# Nanobody mutations at a helix and loop surface of MqsR

The nanobody in this study covered a patch of the motility quorum-sensing regulator MqsR, from Myxococcota, formed by helices, their adjoining loops and a little of a strand. This surface combined leucine and tryptophan side chains with accessible backbone groups and a few charges. All structures and effects on binding described here were computed by prediction, and none was measured experimentally.

Target sequence: MEKRTPTYDLEGFRQEFCSAKALRMTRTAQDTGLQLGLTLQDVVQVVQSMKRAHFSKSMTSHANHRIWQDVYHVPWGSVLLYVKLTVDDRGRLILSMKEK

Starting nanobody: QVQLVETGGGLVQTGGSLRLSCKASGRGLRYVAGGWFRQAPGKERDFVAKINMKIAYTTYADSVKGRFTISRDNASNMVYLLMNNLKPEDTAVYYCAAEYIDEDLGYSLDSKYYWGQGTQVTVSS

This is the structural model for those sequences.
Amino acid sequence: MEKRTPTYDLEGFRQEFCSAKALRMTRTAQDTGLQLGLTLQDVVQVVQSMKRAHFSKSMTSHANHRIWQDVYHVPWGSVLLYVKLTVDDRGRLILSMKEK
Amino acid sequence: QVQLVETGGGLVQTGGSLRLSCKASGRGLRYVAGGWFRQAPGKERDFVAKINMKIAYTTYADSVKGRFTISRDNASNMVYLLMNNLKPEDTAVYYCAAEYIDEDLGYSLDSKYYWGQGTQVTVSS
């Protein structure tokens, strides 16, 4: 399922992911960070730079149709980042990220 | 093992320009960013500018935005800081910095800096 409005409050993610130690990232986000040379502090800054205008869509997870994922397209240097904001099974905020 | 060699400092009048250069040797896949910091007498070392070596994302301190431009040249393995419209408050020792992701595994994208020896920039009234 898809919708054109965010499921999650972006400001909530910006407040949660305000420091390197607070980040909770998928393996995909970690791999992307290493490939693009993004440190934990850089990922924090990516989150802090995100705006409603970057929002693309919200969609349900294939693995769990009850969990929504908000997709943002975020410009960063020479690349466009596909940033996914979502929650895990326990409701904890998580971030996934790849090059679009 | 990283070695940094800085050049381009000097004395310049207010409103003038200088270009700092930094060559980082001993690079590897984990060399992710080049940057510049500065330290005025009696003050802490302050961030000036940073550029991601792979995707060219740049970050500037508020005090230098619009006046300073950081760039890189992958062919020569150089990082540059072009400083325009210099002011007396820009007077400081400028340090080249190289940022590396730690070798440790897991989800750590922690980084550390390696530093050059510094080059003096003096802006006269």

Residues are numbered sequentially along each chain, without an antibody numbering scheme. At the outset, the nanobody's CDR2 lay along target Leu34 to Gly37 and reached Asp42 and the stretch from Trp76 to Val79. Its CDR3 covered target Gly33, Leu34, Thr39 and Leu40, while CDR1 touched Gly37. Each round mutated the best nanobody so far, called the parent, and was judged against it.

## Round 1: Tyr107 to Arg

Tyr107, in CDR3, only grazed target Gln30 and Leu40. With arginine in its place, predicted affinity increased, and the variant became the parent.

Arg107 formed a salt bridge with target Asp31, although it also lay near the like charge of target Arg27. Elsewhere, nanobody Tyr57 lost contact with target Gly77. A long, flexible, positive side chain probably suited this helix face better than the scarcely engaged ring.

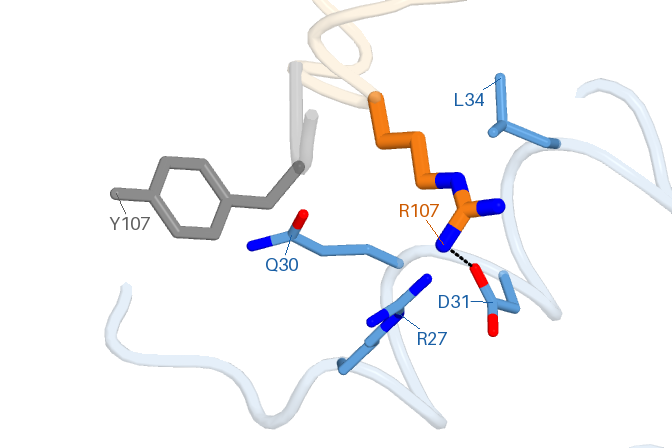
Tyr107 to Arg near target Arg27, Gln30, Asp31 and Leu34, with the old side chain in gray, the new one in orange and target residues in blue. The close-ups each come from a single predicted structure, whose polar contacts are dashed; the text goes by what most predictions agree on, which may be fewer bonds.

## Round 2: Gly106 to Met

The neighboring Gly106 had no lasting contact with the target. Methionine here was predicted to diminish binding and was not kept.

Met106 rested against target Leu34, but nanobody Ile101 lost its own contact with that leucine. The mutation may simply have traded one contact for another while sacrificing the backbone freedom of glycine.

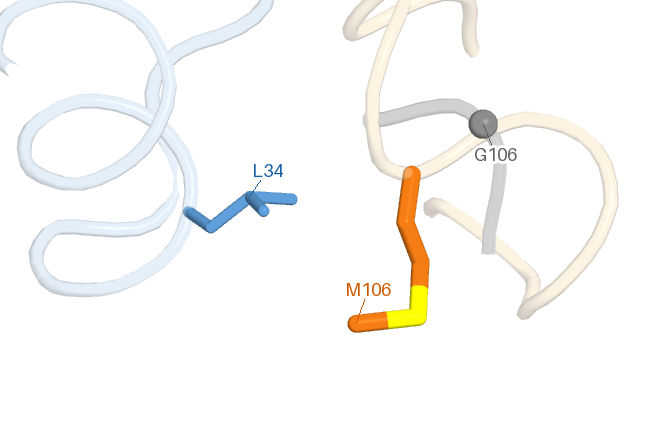
Gly106 to Met beside target Leu34, with the old nanobody laid onto the new pose.

## Round 3: Ser111 to Asp

Ser111, in CDR3, sat against target Thr39. Predicted affinity fell sharply with aspartate, and the serine stayed.

The variant could not be placed reliably on the target. A carboxylate is costly to remove from water, and the threonine probably offered too little compensation.

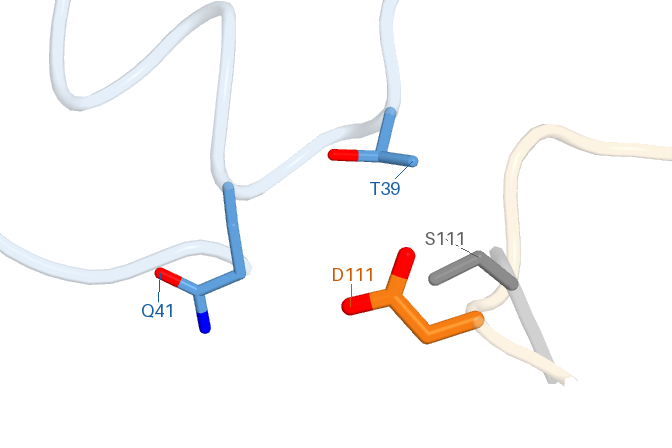
Ser111 to Asp near target Thr39 and Gln41.

## Round 4: Lys50 to Val, Tyr57 to Arg, Ile101 to Val and Leu109 to Ile

In CDR2, Lys50 formed a salt bridge with target Asp42, and Tyr57 lay against Asp42 and Trp76. In CDR3, Ile101 touched target Leu34, while Leu109 nestled among Met25, Gly33, Leu34, Thr39 and Leu40 and shared a backbone hydrogen bond with Leu40. Together, the mutations were predicted to diminish binding greatly, and all were discarded.

No dependable complex emerged. Losing the salt bridge and reshaping the leucine were both plausible causes, but their effects could not be separated from the rest.

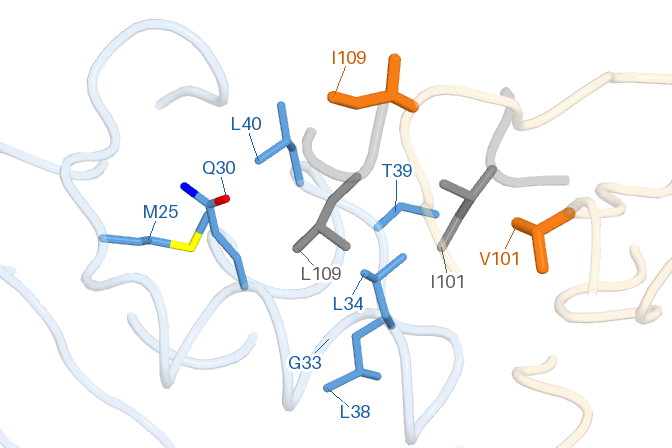
Leu109 to Ile and Ile101 to Val, laid onto the parent's pose, near target Met25, Gly33, Leu34, Thr39 and Leu40.

## Round 5: Asn52 to Asp

Asn52, in CDR2, hydrogen-bonded to the backbone of target Leu36 and Gly37. Aspartate brought a large decrease in predicted affinity, so the parent stood.

The binding pose became uncertain. Aspartate matches asparagine in shape but cannot donate hydrogen bonds, and its charge probably sat poorly near backbone carbonyls and target Asp42.

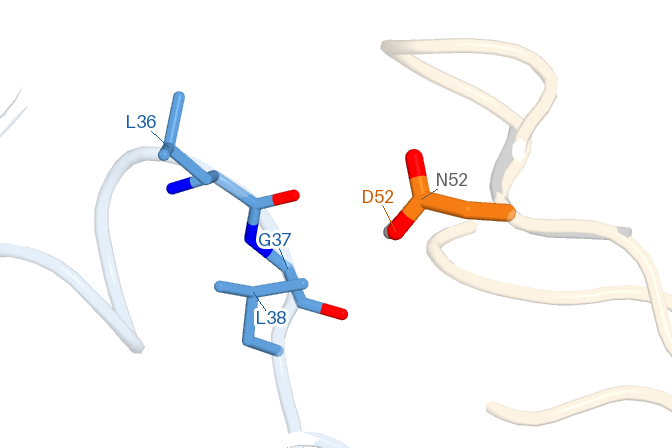
Asn52 to Asp, laid onto the parent's pose, beside target Leu36, Gly37 and Leu38.

## Round 6: Ile55 to Thr, Tyr57 to Phe, Gly106 to Leu and Leu109 to Phe

Ile55 hydrogen-bonded through its backbone to target Ser78 and touched Val79. Tyr57 contacted target Asp42 and Trp76, Gly106 had no steady partner, and Leu109 occupied its site beside target Leu34 and Leu40. Predicted affinity dropped steeply, and the set was rejected.

The model gave no trustworthy pose. Phenylalanine may have crowded the leucine's site, and a side chain at position 106 had already proved unfavorable, but no single mutation could be blamed.

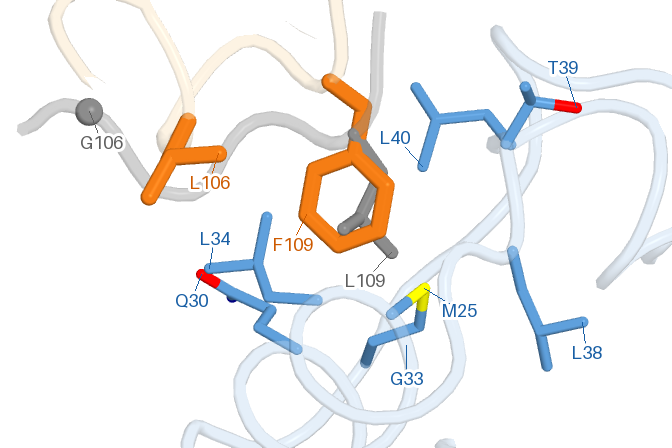
Leu109 to Phe and Gly106 to Leu near target Met25, Gln30, Leu34, Thr39 and Leu40.

## Round 7: Lys50 to Thr

This round changed only Lys50, the salt bridge partner of target Asp42. Threonine was predicted to diminish binding severely, and lysine was retained.

No convincing placement was found. Short and neutral, threonine could not reproduce the ion pair, which suggested that this interaction helped anchor CDR2.

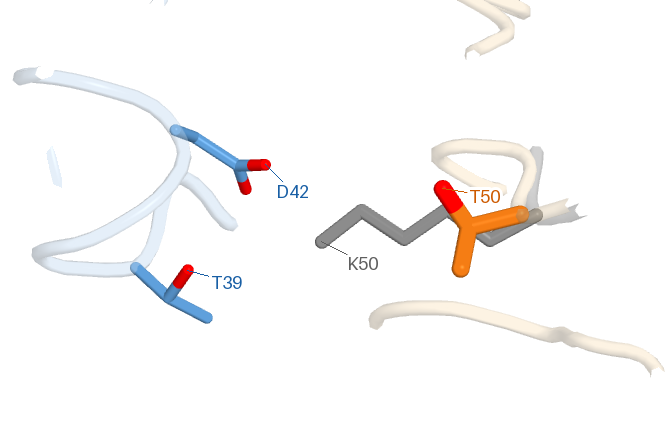
Lys50 to Thr, laid onto the parent's pose, near target Thr39 and Asp42.

## Round 8: Tyr57 to Asp

The ring of Tyr57 leaned on target Asp42 and Trp76. With aspartate, predicted affinity fell far below that of the parent, which was kept.

The variant lacked a well-defined pose. The mutation probably both removed nonpolar cover from the target tryptophan and set a repelling charge beside Asp42.

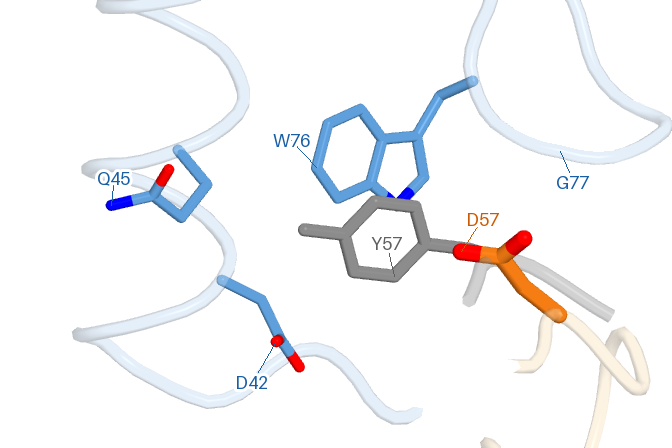
Tyr57 to Asp near target Asp42, Gln45, Trp76 and Gly77.

## Round 9: Lys54 to Arg, Tyr57 to Met, Ile101 to Tyr and Asp110 to Glu

In the parent, Lys54 hydrogen-bonded to the backbone of target Gln35, and Tyr57 contacted Asp42 and Trp76. Ile101 touched target Leu34, and Asp110 just brushed Leu40. The combination was predicted to boost binding, and all four mutations were carried forward.

Arg54 hydrogen-bonded to the backbone of target Leu34 and lay along Leu36 and Gly37, while Met57 covered Trp76 and Gly77. Tyr101 hydrogen-bonded to the backbone of target Gly33 and Leu38 and rested on Leu34, Gly37 and Leu38. Glu110 settled against target Leu40. Nanobody Ile55 meanwhile lost its hydrogen bonds to target Ser78 and its contact with Val79. Fuller coverage of the helix end and loop probably outweighed that loss, although the gain belonged to the set as a whole.

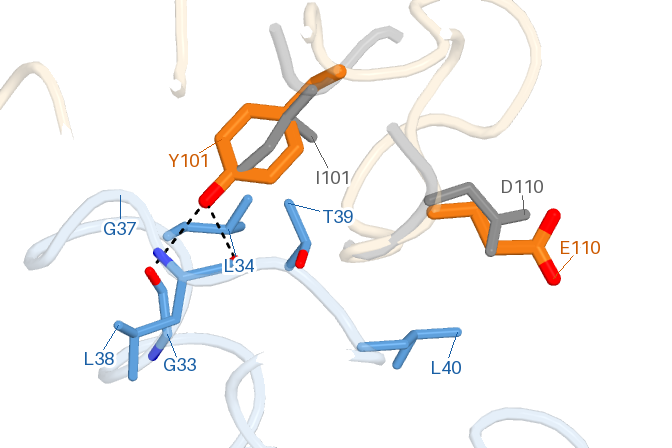
Ile101 to Tyr and Asp110 to Glu against target Gly33, Leu34, Gly37, Leu38, Thr39 and Leu40.

## Round 10: Arg30 to Trp, Arg54 to His, Ile55 to Tyr and Tyr101 to Phe

Nanobody Arg30, in CDR1, skimmed target Leu34, and Ile55 now only grazed Leu36, Trp76 and Ser78. Arg54 and Tyr101 both hydrogen-bonded to the target backbone and lay against Gly37. A large fall in predicted affinity followed, and none of the mutations was adopted.

The complex could not be modelled with confidence. Phenylalanine lacks the hydroxyl of tyrosine and histidine lacks the reach of arginine, but the added bulk at positions 30 and 55 could also have been responsible.

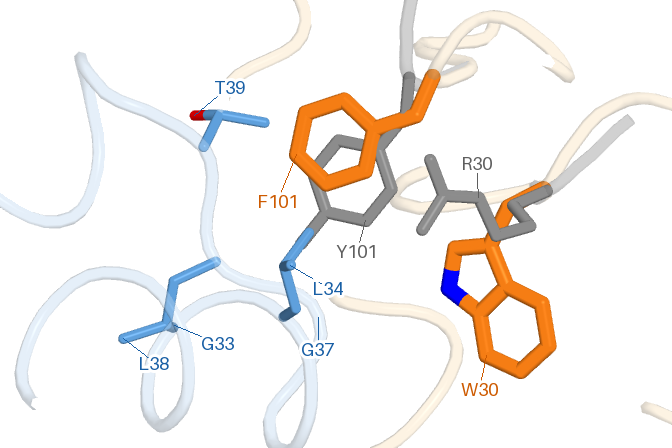
Tyr101 to Phe and Arg30 to Trp, laid onto the parent's pose, near target Gly33, Leu34, Gly37 and Leu38.

## Round 11: Tyr101 to Asp

Tyr101 lay over target Leu34, Gly37 and Leu38, with hydrogen bonds to the backbone of Gly33 and Leu38. Predicted affinity decreased greatly with aspartate, and tyrosine remained.

No reliable pose was obtained. A short, charged side chain was probably a poor match for nonpolar groups and backbone carbonyls.

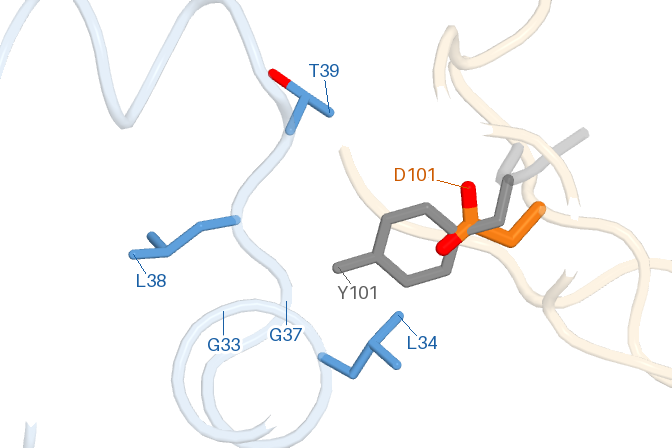
Tyr101 to Asp, laid onto the parent's pose, near target Gly33, Leu34, Gly37 and Leu38.

## Round 12: Asn52 to Asp

This mutation recurred in the current parent, where Asn52 still hydrogen-bonded to the backbone of target Leu36 and Gly37. It was again predicted to diminish binding sharply and was dropped.

The pose was once more unresolved. The same result in two backgrounds strengthened the inference that negative charge was unwelcome here.

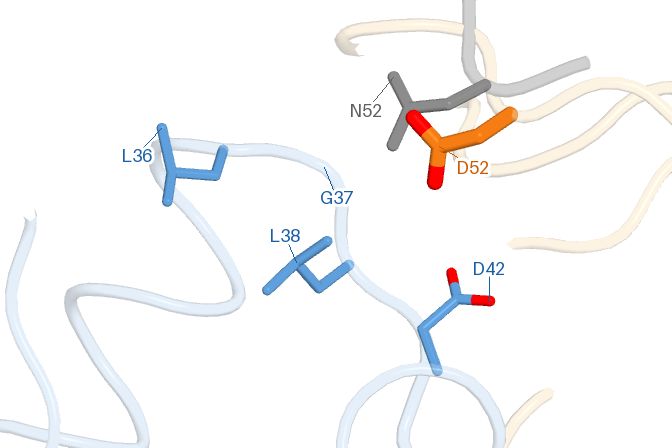
Asn52 to Asp near target Leu36, Gly37, Leu38 and Asp42.

## Round 13: Tyr101 to Val

Valine replaced the tyrosine that spanned the target from Gly33 to Leu38. Predicted affinity fell steeply, leaving the parent unchanged.

Val101 touched only target Leu34, and nanobody Arg54 lost contact with target Gly37. Nanobody Ile55 regained a backbone hydrogen bond with target Ser78, and Arg107 contacted target Gln30, but these did not compensate. The tyrosine's reach and hydrogen bonding therefore appeared important in this parent.

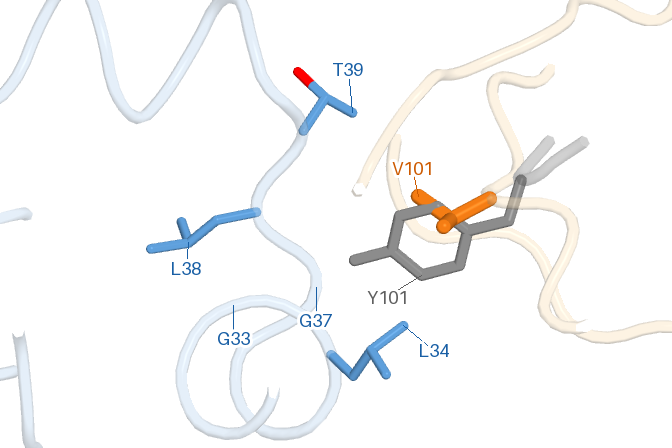
Tyr101 to Val near target Gly33, Leu34, Gly37 and Leu38.

## Round 14: Asn52 to Trp

Tryptophan replaced Asn52, the hydrogen bond partner of the target backbone at Leu36 and Gly37. Predicted affinity rose, and this variant became the parent.

Trp52 gave up those bonds and instead lay against target Asp42 and hydrogen-bonded to it, while nanobody Arg54 lost contact with target Gly37. The asparagine's particular bonds were thus dispensable. Tryptophan probably succeeded by offering a neutral donor on a broad ring, whereas aspartate had offered a charge and no donor.

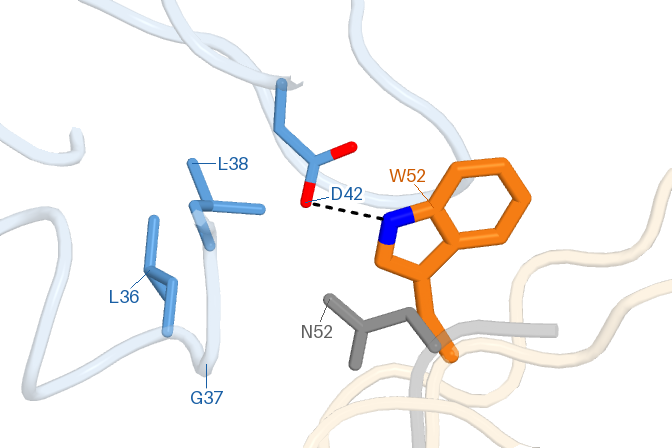
Asn52 to Trp near target Leu36, Gly37, Leu38 and Asp42.

## Round 15: Arg107 to Lys

Arg107 paired with target Asp31, lay near Arg27 and by now also touched Leu34. Lysine left predicted affinity essentially unchanged, and arginine was retained.

Lys107 kept the Leu34 contact but lost both the salt bridge and the close approach to Arg27. Attraction and repulsion may have roughly cancelled, or the shared contact with the leucine may have mattered more than either.

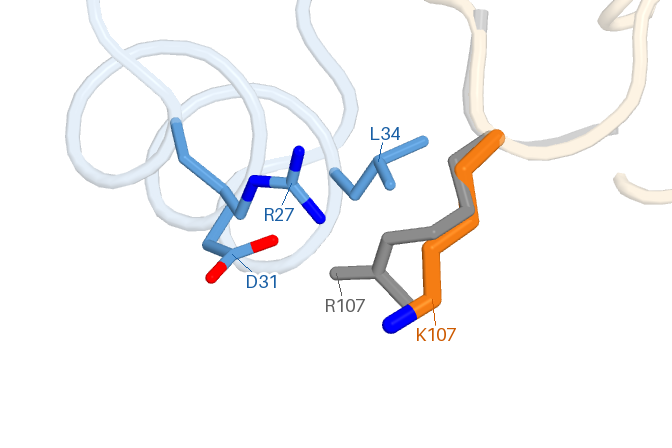
Arg107 to Lys near target Arg27, Asp31 and Leu34.

## Round 16: Arg30 to Val, Trp52 to Tyr, Glu99 to His and Leu109 to Ile

Nanobody Arg30 made glancing contact with target Leu34, and Trp52 engaged Asp42. Glu99 rested on target Thr39, and Leu109 remained lodged among Met25, Gly33, Leu34, Thr39 and Leu40. These mutations were predicted to diminish binding greatly and were set aside.

No credible pose resulted. Isoleucine branches closer to the backbone than leucine, and tyrosine places its donor differently from tryptophan, but neither change was tested alone.

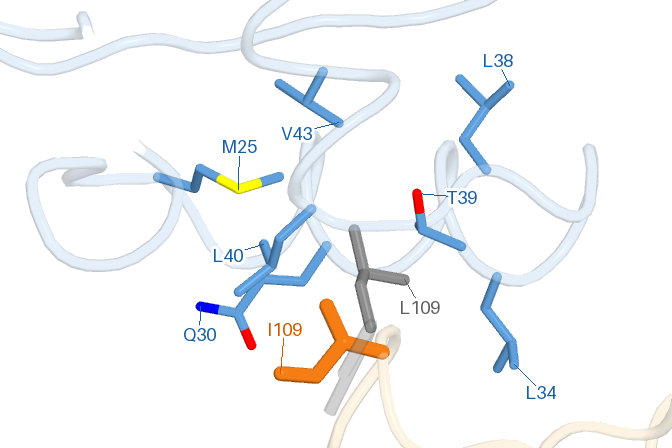
Leu109 to Ile among target Met25, Leu34, Leu38, Thr39, Leu40 and Val43.

## Round 17: Val32 to Pro, Lys50 to Met, Glu99 to Phe and Ser111 to Lys

Val32, Glu99 and Ser111 all bore on target Thr39, while Lys50 paired with Asp42. The decrease in predicted affinity was large, and the parent was kept.

The variant had no dependable placement. Removing the lysine's charge might have sufficed, given round 7, although rebuilding the surroundings of Thr39 could also have contributed.

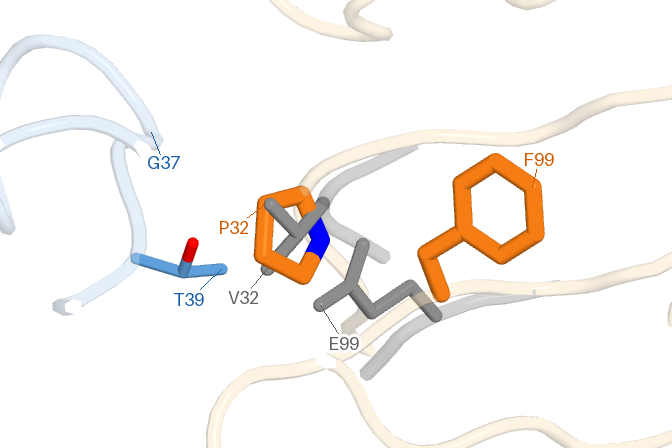
Val32 to Pro and Glu99 to Phe, laid onto the parent's pose, near target Gly37 and Thr39.

## Round 18: Asp104 to Glu

Asp104, in CDR3, made no persistent contact with the target. Predicted affinity held about level with glutamate, which was not carried forward.

Glu104 likewise found no steady partner, as expected for a conservative change away from the interface.

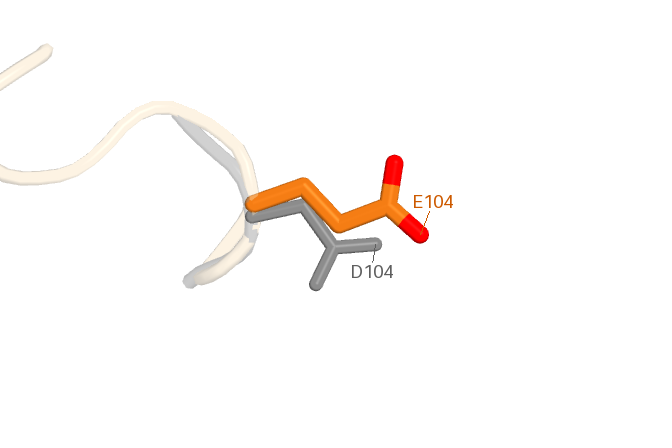
Asp104 to Glu, with no target residue close enough to be drawn.

## The resulting nanobody

The best design was the one from round 14, carrying Asn52 to Trp, Lys54 to Arg, Tyr57 to Met, Ile101 to Tyr, Tyr107 to Arg and Asp110 to Glu. Its predicted affinity was far above that of the starting nanobody, although the modelled interface was only moderately confident.

Final nanobody: QVQLVETGGGLVQTGGSLRLSCKASGRGLRYVAGGWFRQAPGKERDFVAKIWMRIAMTTYADSVKGRFTISRDNASNMVYLLMNNLKPEDTAVYYCAAEYYDEDLGRSLESKYYWGQGTQVTVSS

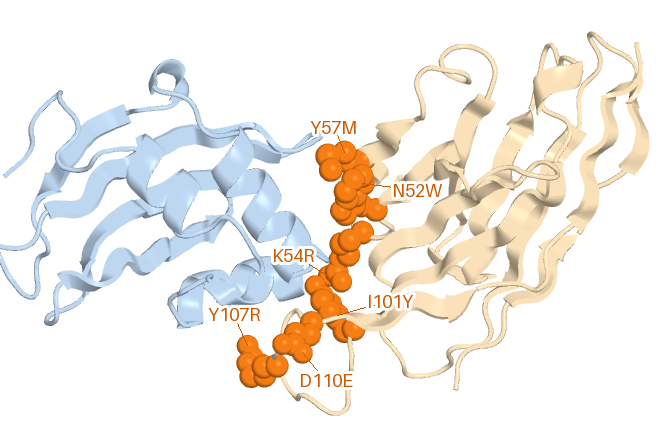
The whole final complex, with the target in pale blue, the nanobody in pale orange and side chains that differ from the start as orange spheres.

## What the predictions favored at this surface

Around target Asp42, the predictions favored a positive partner at nanobody position 50 and a large, neutral hydrogen bond donor at position 52, supplied by lysine and tryptophan. Methionine at position 57 provided nonpolar cover for target Trp76, and Arg54 lay against target Leu36, though neither mutation was tested alone.

Across target Gly33 to Leu40, the predictions favored tyrosine at position 101, which combined packing with hydrogen bonds to the backbone. Leu109 was central in the models, and every variant replacing it fared badly, always alongside other mutations. Val32, Glu99 and Ser111 surrounded target Thr39, and Glu110 touched Leu40. Position 107 suited a long positive side chain, arginine or lysine, with no strict need for a salt bridge.

The predictions argued against aspartate at nanobody positions 52, 57, 101 and 111, against removing the charge of Lys50, against shrinking Tyr101 and against adding bulk at Gly106.